Designing an antibody Fv against an AsnC/Lrp protein

The starting design is an antibody Fv that sits across helices and an adjoining loop of its target, the transcription regulator AsnC/Lrp ligand binding domain-containing protein from Rhizobium meliloti. All structures and binding outcomes here are computed predictions, with no experiment behind them.

Target: MQAAHLVARFESGKTCDQIAPRVKAIPFVTRIDSLAGEIDLLVSVDADSIDSVEDVRRQVASVPGIATVTTALVLRRHL

Starting design: VH: EVQLVESGGGLVQPGGSLRLSCAASGFTISDKFIHWVRQAPGKGLEWVAATYGDGSYITYADSVKGRFTISADTSKNTAYLQMNSLRAEDTAVYYCARHEDGTGASFHYWGQGTLVTVSS VL: DIQMTQSPSSLSASVGDRVTITCRASQSVGIFLAWYQQKPGKAPKLLIYSASYLYSGVPSRFSGSRSGTDFTLTISSLQPEDFATYYCQQGFGTYTFGQGTKVEIK

Numbering is sequential along each chain rather than by an antibody scheme. Heavy Phe33, Tyr52, Tyr57 and His99 cover the target's helical stretch from Pro21 to Ala25. Light Ile31 and Phe32 rest against target Pro27, light Arg66 forms a salt bridge with target Asp55, and the light CDR3 backbone hydrogen-bonds to target Arg22 and Gln59.

Q: May I ask whether heavy Tyr52Ala with heavy Ser56Pro is bad news for predicted binding?

A: Yes, it's bad news. The candidate cannot be placed reliably on the target. It gives up a tyrosine that touches target Pro21 and hydrogen-bonds to Lys24, and a serine that bonds to the target's Asp17 backbone. Either loss could be responsible.

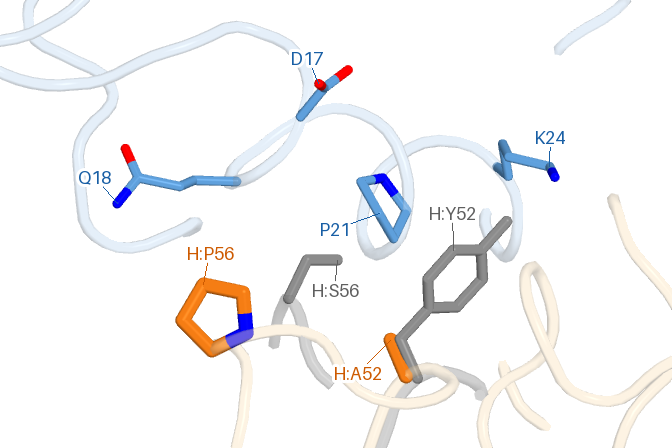
Heavy Tyr52Ala and Ser56Pro are overlaid on the earlier pose near target Asp17, Pro21 and Lys24, with old side chains gray, new ones orange and target residues blue. Only one of the repeated predictions is pictured each time, with dashes for its possible hydrogen bonds; the text counts only contacts that most of the models share.

Q: Does heavy Ser56Arg compromise binding relative to the best design so far?

A: Yes, it is predicted to. No dependable pose emerges, perhaps because a long arginine cannot reproduce serine's close hydrogen bond to the target's Asp17 backbone.

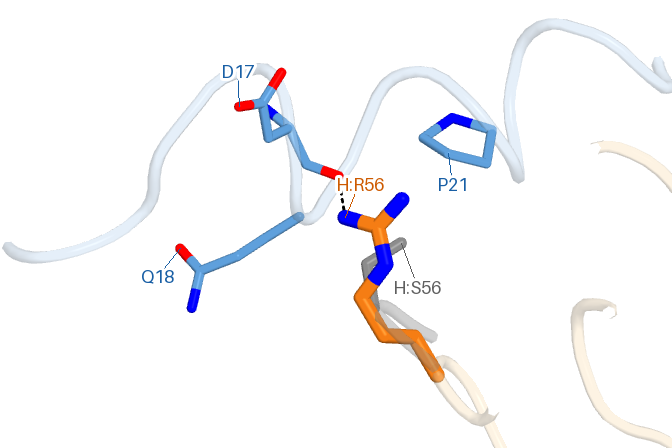
Heavy Ser56Arg is shown beside target Asp17, Gln18 and Pro21.

Q: Any binding benefit from heavy Tyr52Asp with light Ile31Pro?

A: None. The pair is a large predicted liability, and the binder's placement becomes uncertain. Aspartate lacks the ring that covers target Pro21, while proline replaces an isoleucine lying against target Pro27 and Phe28. This candidate cannot separate their effects.

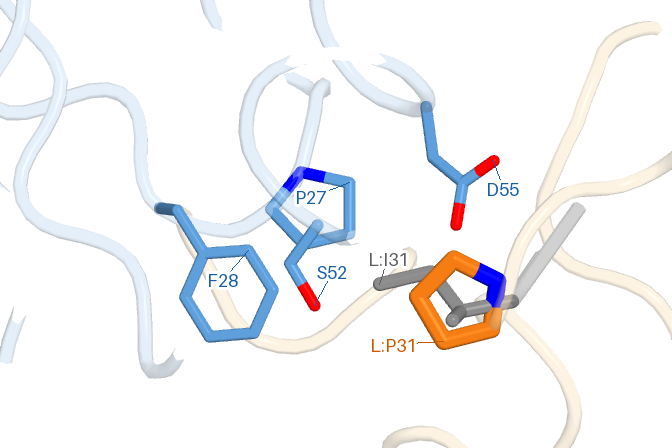
Light Ile31Pro is shown with target Pro27, Phe28, Ser52 and Asp55.

Q: Is light Phe32Ala bad news for binding?

A: No, the prediction is good news, and the edit is kept. In light CDR1, phenylalanine contacts target Ile26, Pro27, Asp55 and Gln59, whereas alanine only grazes Gln59. Those lost contacts do not explain the gain.

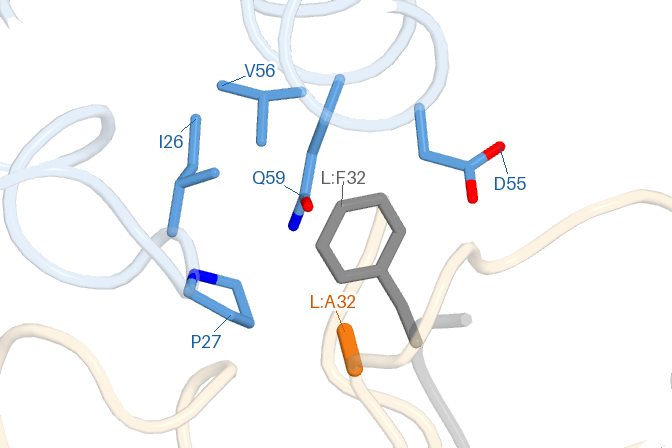
Light Phe32Ala is shown among target Ile26, Pro27, Asp55 and Gln59.

Q: Does heavy Gly104Tyr compromise binding?

A: Yes, severely, according to the prediction. This heavy CDR3 glycine bonds backbone to backbone with target Ala25, and with tyrosine no convincing pose is found. So close an approach probably leaves no room for a ring.

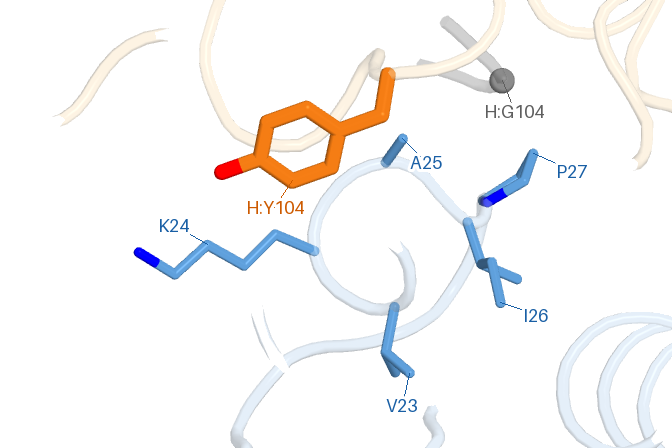
Heavy Gly104Tyr is overlaid on the earlier pose near target Lys24, Ala25 and Ile26.

Q: Any binding benefit from light Phe92Met?

A: None. It's a predicted liability. Phenylalanine lies across target Arg58, Gln59 and Ser62, but methionine packs only against Gln59, and several light CDR3 backbone bonds to target Arg22 and Gln59 disappear. The rigid ring may hold this loop in position.

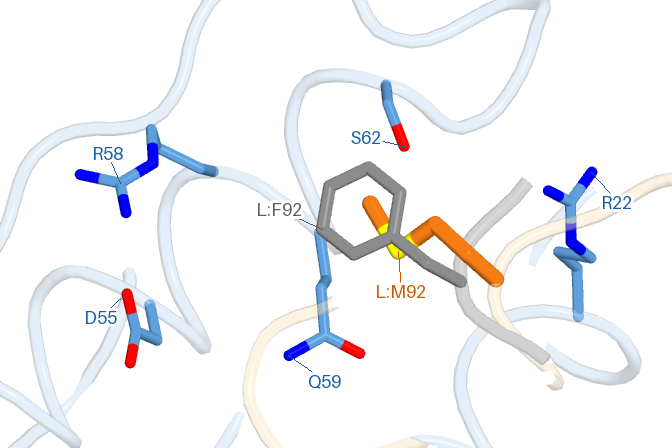
Light Phe92Met is shown with target Arg22, Arg58, Gln59 and Ser62.

Q: May I ask whether heavy Ala105Tyr is bad news for binding?

A: Yes, it's bad news in the model. Alanine just brushes target Ala25, while tyrosine packs there and hydrogen-bonds to the target's Arg22 backbone. However, light Gly91, Phe92 and Gly93 all lose their backbone bonds to that arginine, which likely outweighs the gain.

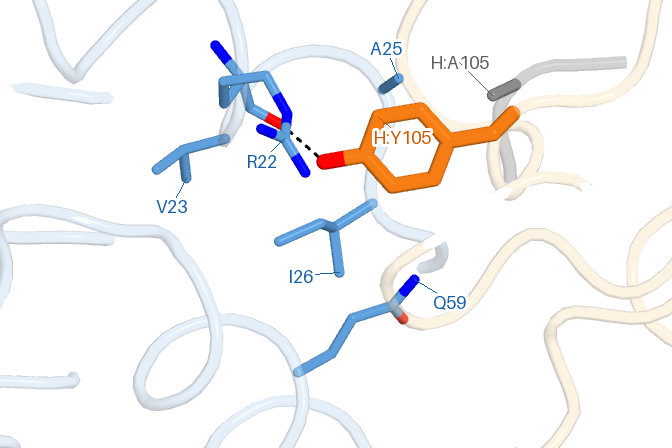
Heavy Ala105Tyr is shown near target Arg22, Ala25 and Gln59.

Q: Does light Ile31Pro with light Gly91Ser compromise binding?

A: No, it's a predicted improvement, and both edits carry forward. Proline keeps the contacts with target Pro27 and Phe28 and adds Asp55, while serine preserves the backbone bonds to target Arg22 and Gln59. Heavy Gly102 and Ala105 gain backbone bonds to target Phe28 and Ala25 respectively, as heavy Thr103 loses its bond to Ala25. Neither edit can be credited alone.

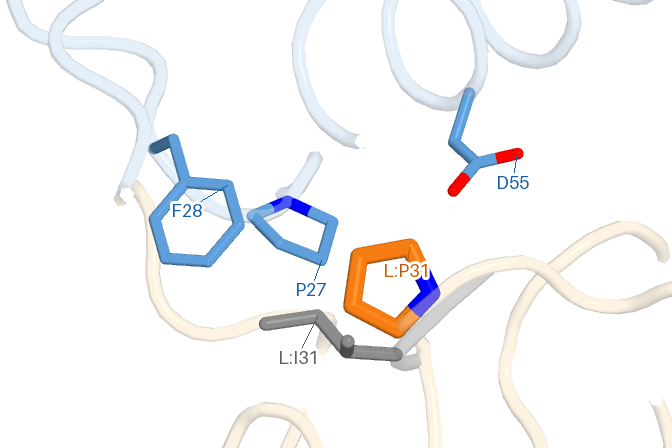
Light Ile31Pro is shown against target Pro27, Phe28 and Asp55.

Q: Any binding benefit from light Ala32Leu?

A: None. It's a large liability in the prediction. Alanine now nestles against target Pro27, and leucine leaves the pose unresolved. Since alanine also beats phenylalanine, the site seems to prefer a small side chain, though size alone cannot explain why the larger phenylalanine allows a pose in the starting design.

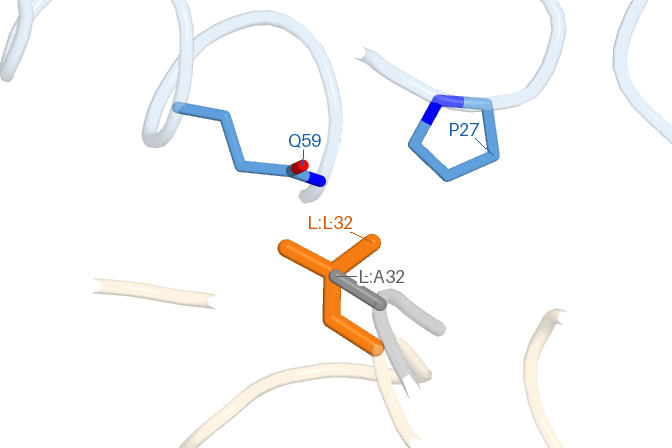
Light Ala32Leu is shown with target Pro27 and Gln59.

Q: Is light Ser28Arg bad news for binding?

A: No, it's very good news for predicted binding, and the edit stays. Serine hydrogen-bonds to target Arg58. Arginine packs against that residue, bonds to it through the backbone and adds a salt bridge to target Asp55, which apparently outweighs having two positive charges close together. Light Arg66 also gains a hydrogen bond to target Ser52.

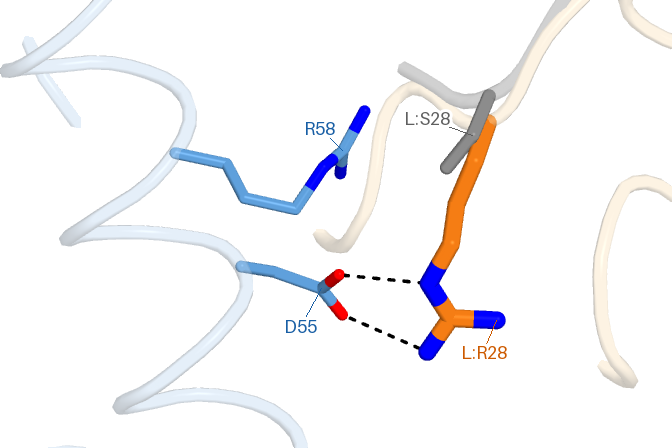
Light Ser28Arg is shown beside target Asp55 and Arg58.

Q: Does heavy Asp101Lys compromise binding relative to the best design so far?

A: Yes, modelled binding suffers. Both side chains touch target Lys24, but reversing the charge removes the salt bridge, a likely cause. Other contacts go too, including that of heavy His99 with target Ala25.

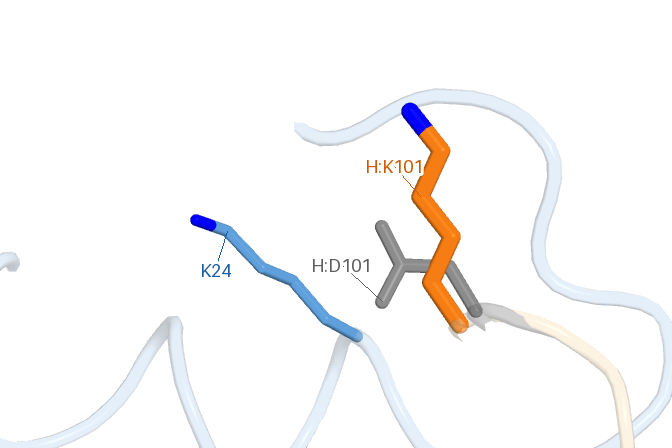
Heavy Asp101Lys is shown beside target Lys24.

Q: Any binding benefit from light Arg28Glu?

A: None. It's a major predicted liability. The salt bridge with target Asp55 gives way to two neighbouring negative charges, and the contacts with target Arg58 vanish. Arginine beats both serine and glutamate here, suggesting that positive charge matters.

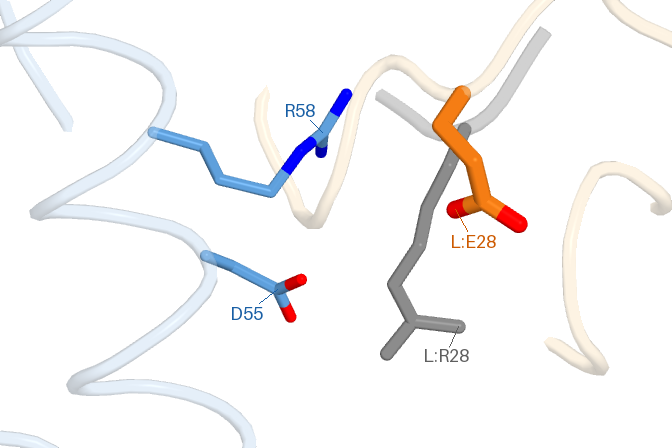
Light Arg28Glu is shown with target Asp55 and Arg58.

Q: May I ask whether light Pro31Gln is bad news for binding?

A: Yes, the computed result is bad news. Glutamine still meets target Pro27 and Phe28 but no longer packs against Asp55, and heavy Gly102 and light Ser50 lose their holds on target Phe28. Compact, rigid proline may seat the surrounding loops better.

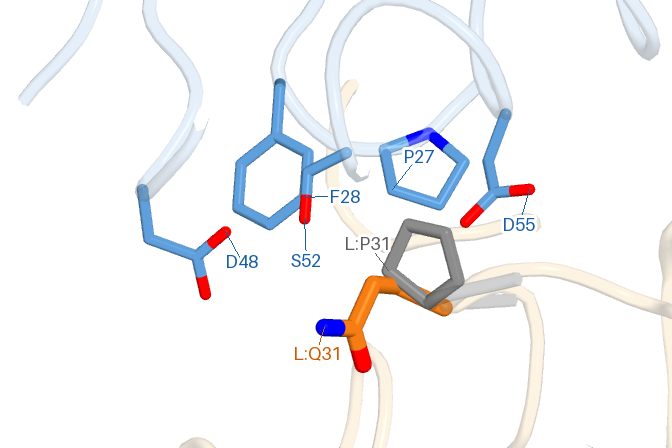
Light Pro31Gln is shown near target Pro27, Phe28 and Asp55.

Q: Does heavy Tyr52Gly with light Gly93Asn compromise binding?

A: Yes, it is expected to. Neither new residue keeps a lasting contact, so the tyrosine's grip on target Pro21 and Lys24 is gone, as is the light glycine's backbone bond to target Arg22. Heavy Asp101 also loses its salt bridge. The cost cannot be divided between the edits.

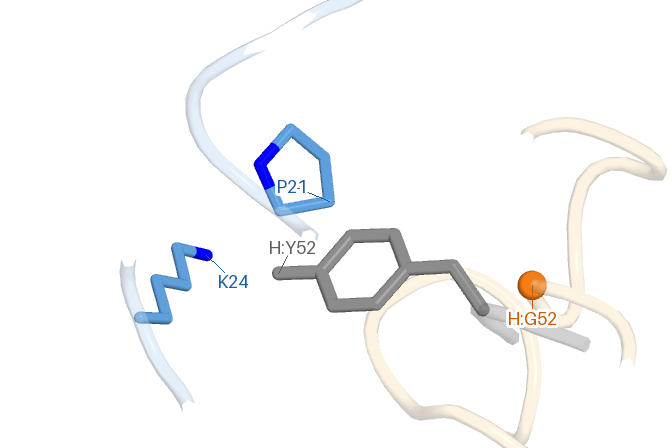
Heavy Tyr52Gly is shown with target Pro21 and Lys24.

Q: Any binding benefit from light Gly30Ala?

A: None. It's a modelled liability. Glycine skims target Asp55, and alanine skims both Asp55 and Arg58. Light Ser50 leaves target Phe28, but light Tyr53 gains a hydrogen bond to target Asp48 and light Phe92 reaches target Ser62. These mixed changes offer no clear explanation.

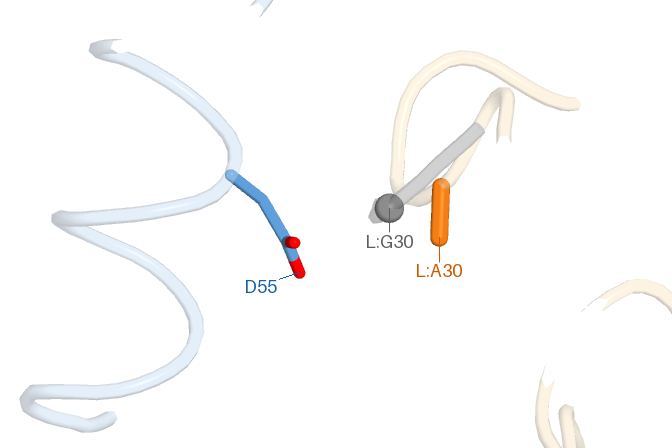
Light Gly30Ala is shown beside target Asp55.

Q: Is heavy Asp54Glu with light Arg28Ser bad news for binding?

A: Yes, it's predicted to be. Heavy position 54 makes no consistent target contact with either side chain. The likelier cause is the return to serine, which gives up the salt bridge to target Asp55 and the packing against Arg58.

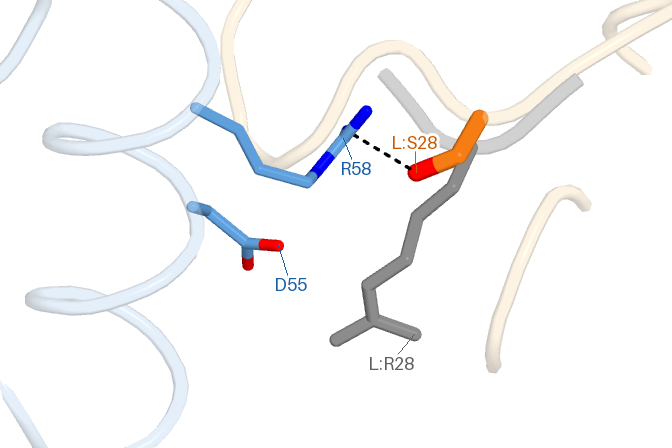
Light Arg28Ser is shown near target Asp55 and Arg58.

The best design overall carries light Ser28Arg, Ile31Pro, Phe32Ala and Gly91Ser, with the heavy chain unchanged. Its predicted binding is far better than the starting design's, and its interface is modelled with confidence.

Final design: VH: EVQLVESGGGLVQPGGSLRLSCAASGFTISDKFIHWVRQAPGKGLEWVAATYGDGSYITYADSVKGRFTISADTSKNTAYLQMNSLRAEDTAVYYCARHEDGTGASFHYWGQGTLVTVSS VL: DIQMTQSPSSLSASVGDRVTITCRASQRVGPALAWYQQKPGKAPKLLIYSASYLYSGVPSRFSGSRSGTDFTLTISSLQPEDFATYYCQQSFGTYTFGQGTKVEIK

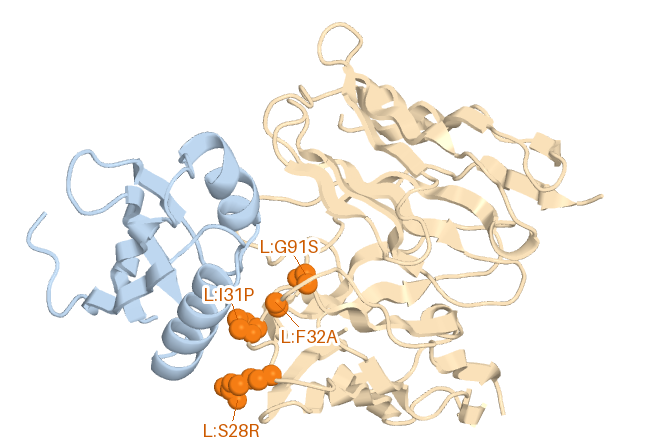
The whole final complex is shown with the target pale blue, the binder pale orange and the side chains that differ from the start as orange spheres.

In light CDR1, the predictions favor arginine at 28 to pair with target Asp55, glycine at 30, and a small alanine at 32 beside target Pro27. They also favor light Pro31, whose gain comes together with light Ser91. In light CDR3, they prefer an aromatic ring at 92 and a backbone able to bond to target Arg22 and Gln59.

In the heavy chain, they favor an acidic residue at 101 for target Lys24, small residues at 104 and 105 against target Ala25, and serine over arginine at 56. Heavy Tyr52 appears worth keeping, although it is only ever replaced alongside another edit. The predictions argue against placing like charges opposite target Asp55 or Lys24, adding bulk where the backbones meet, and gaining a new contact at the expense of the hydrogen bonds around target Arg22.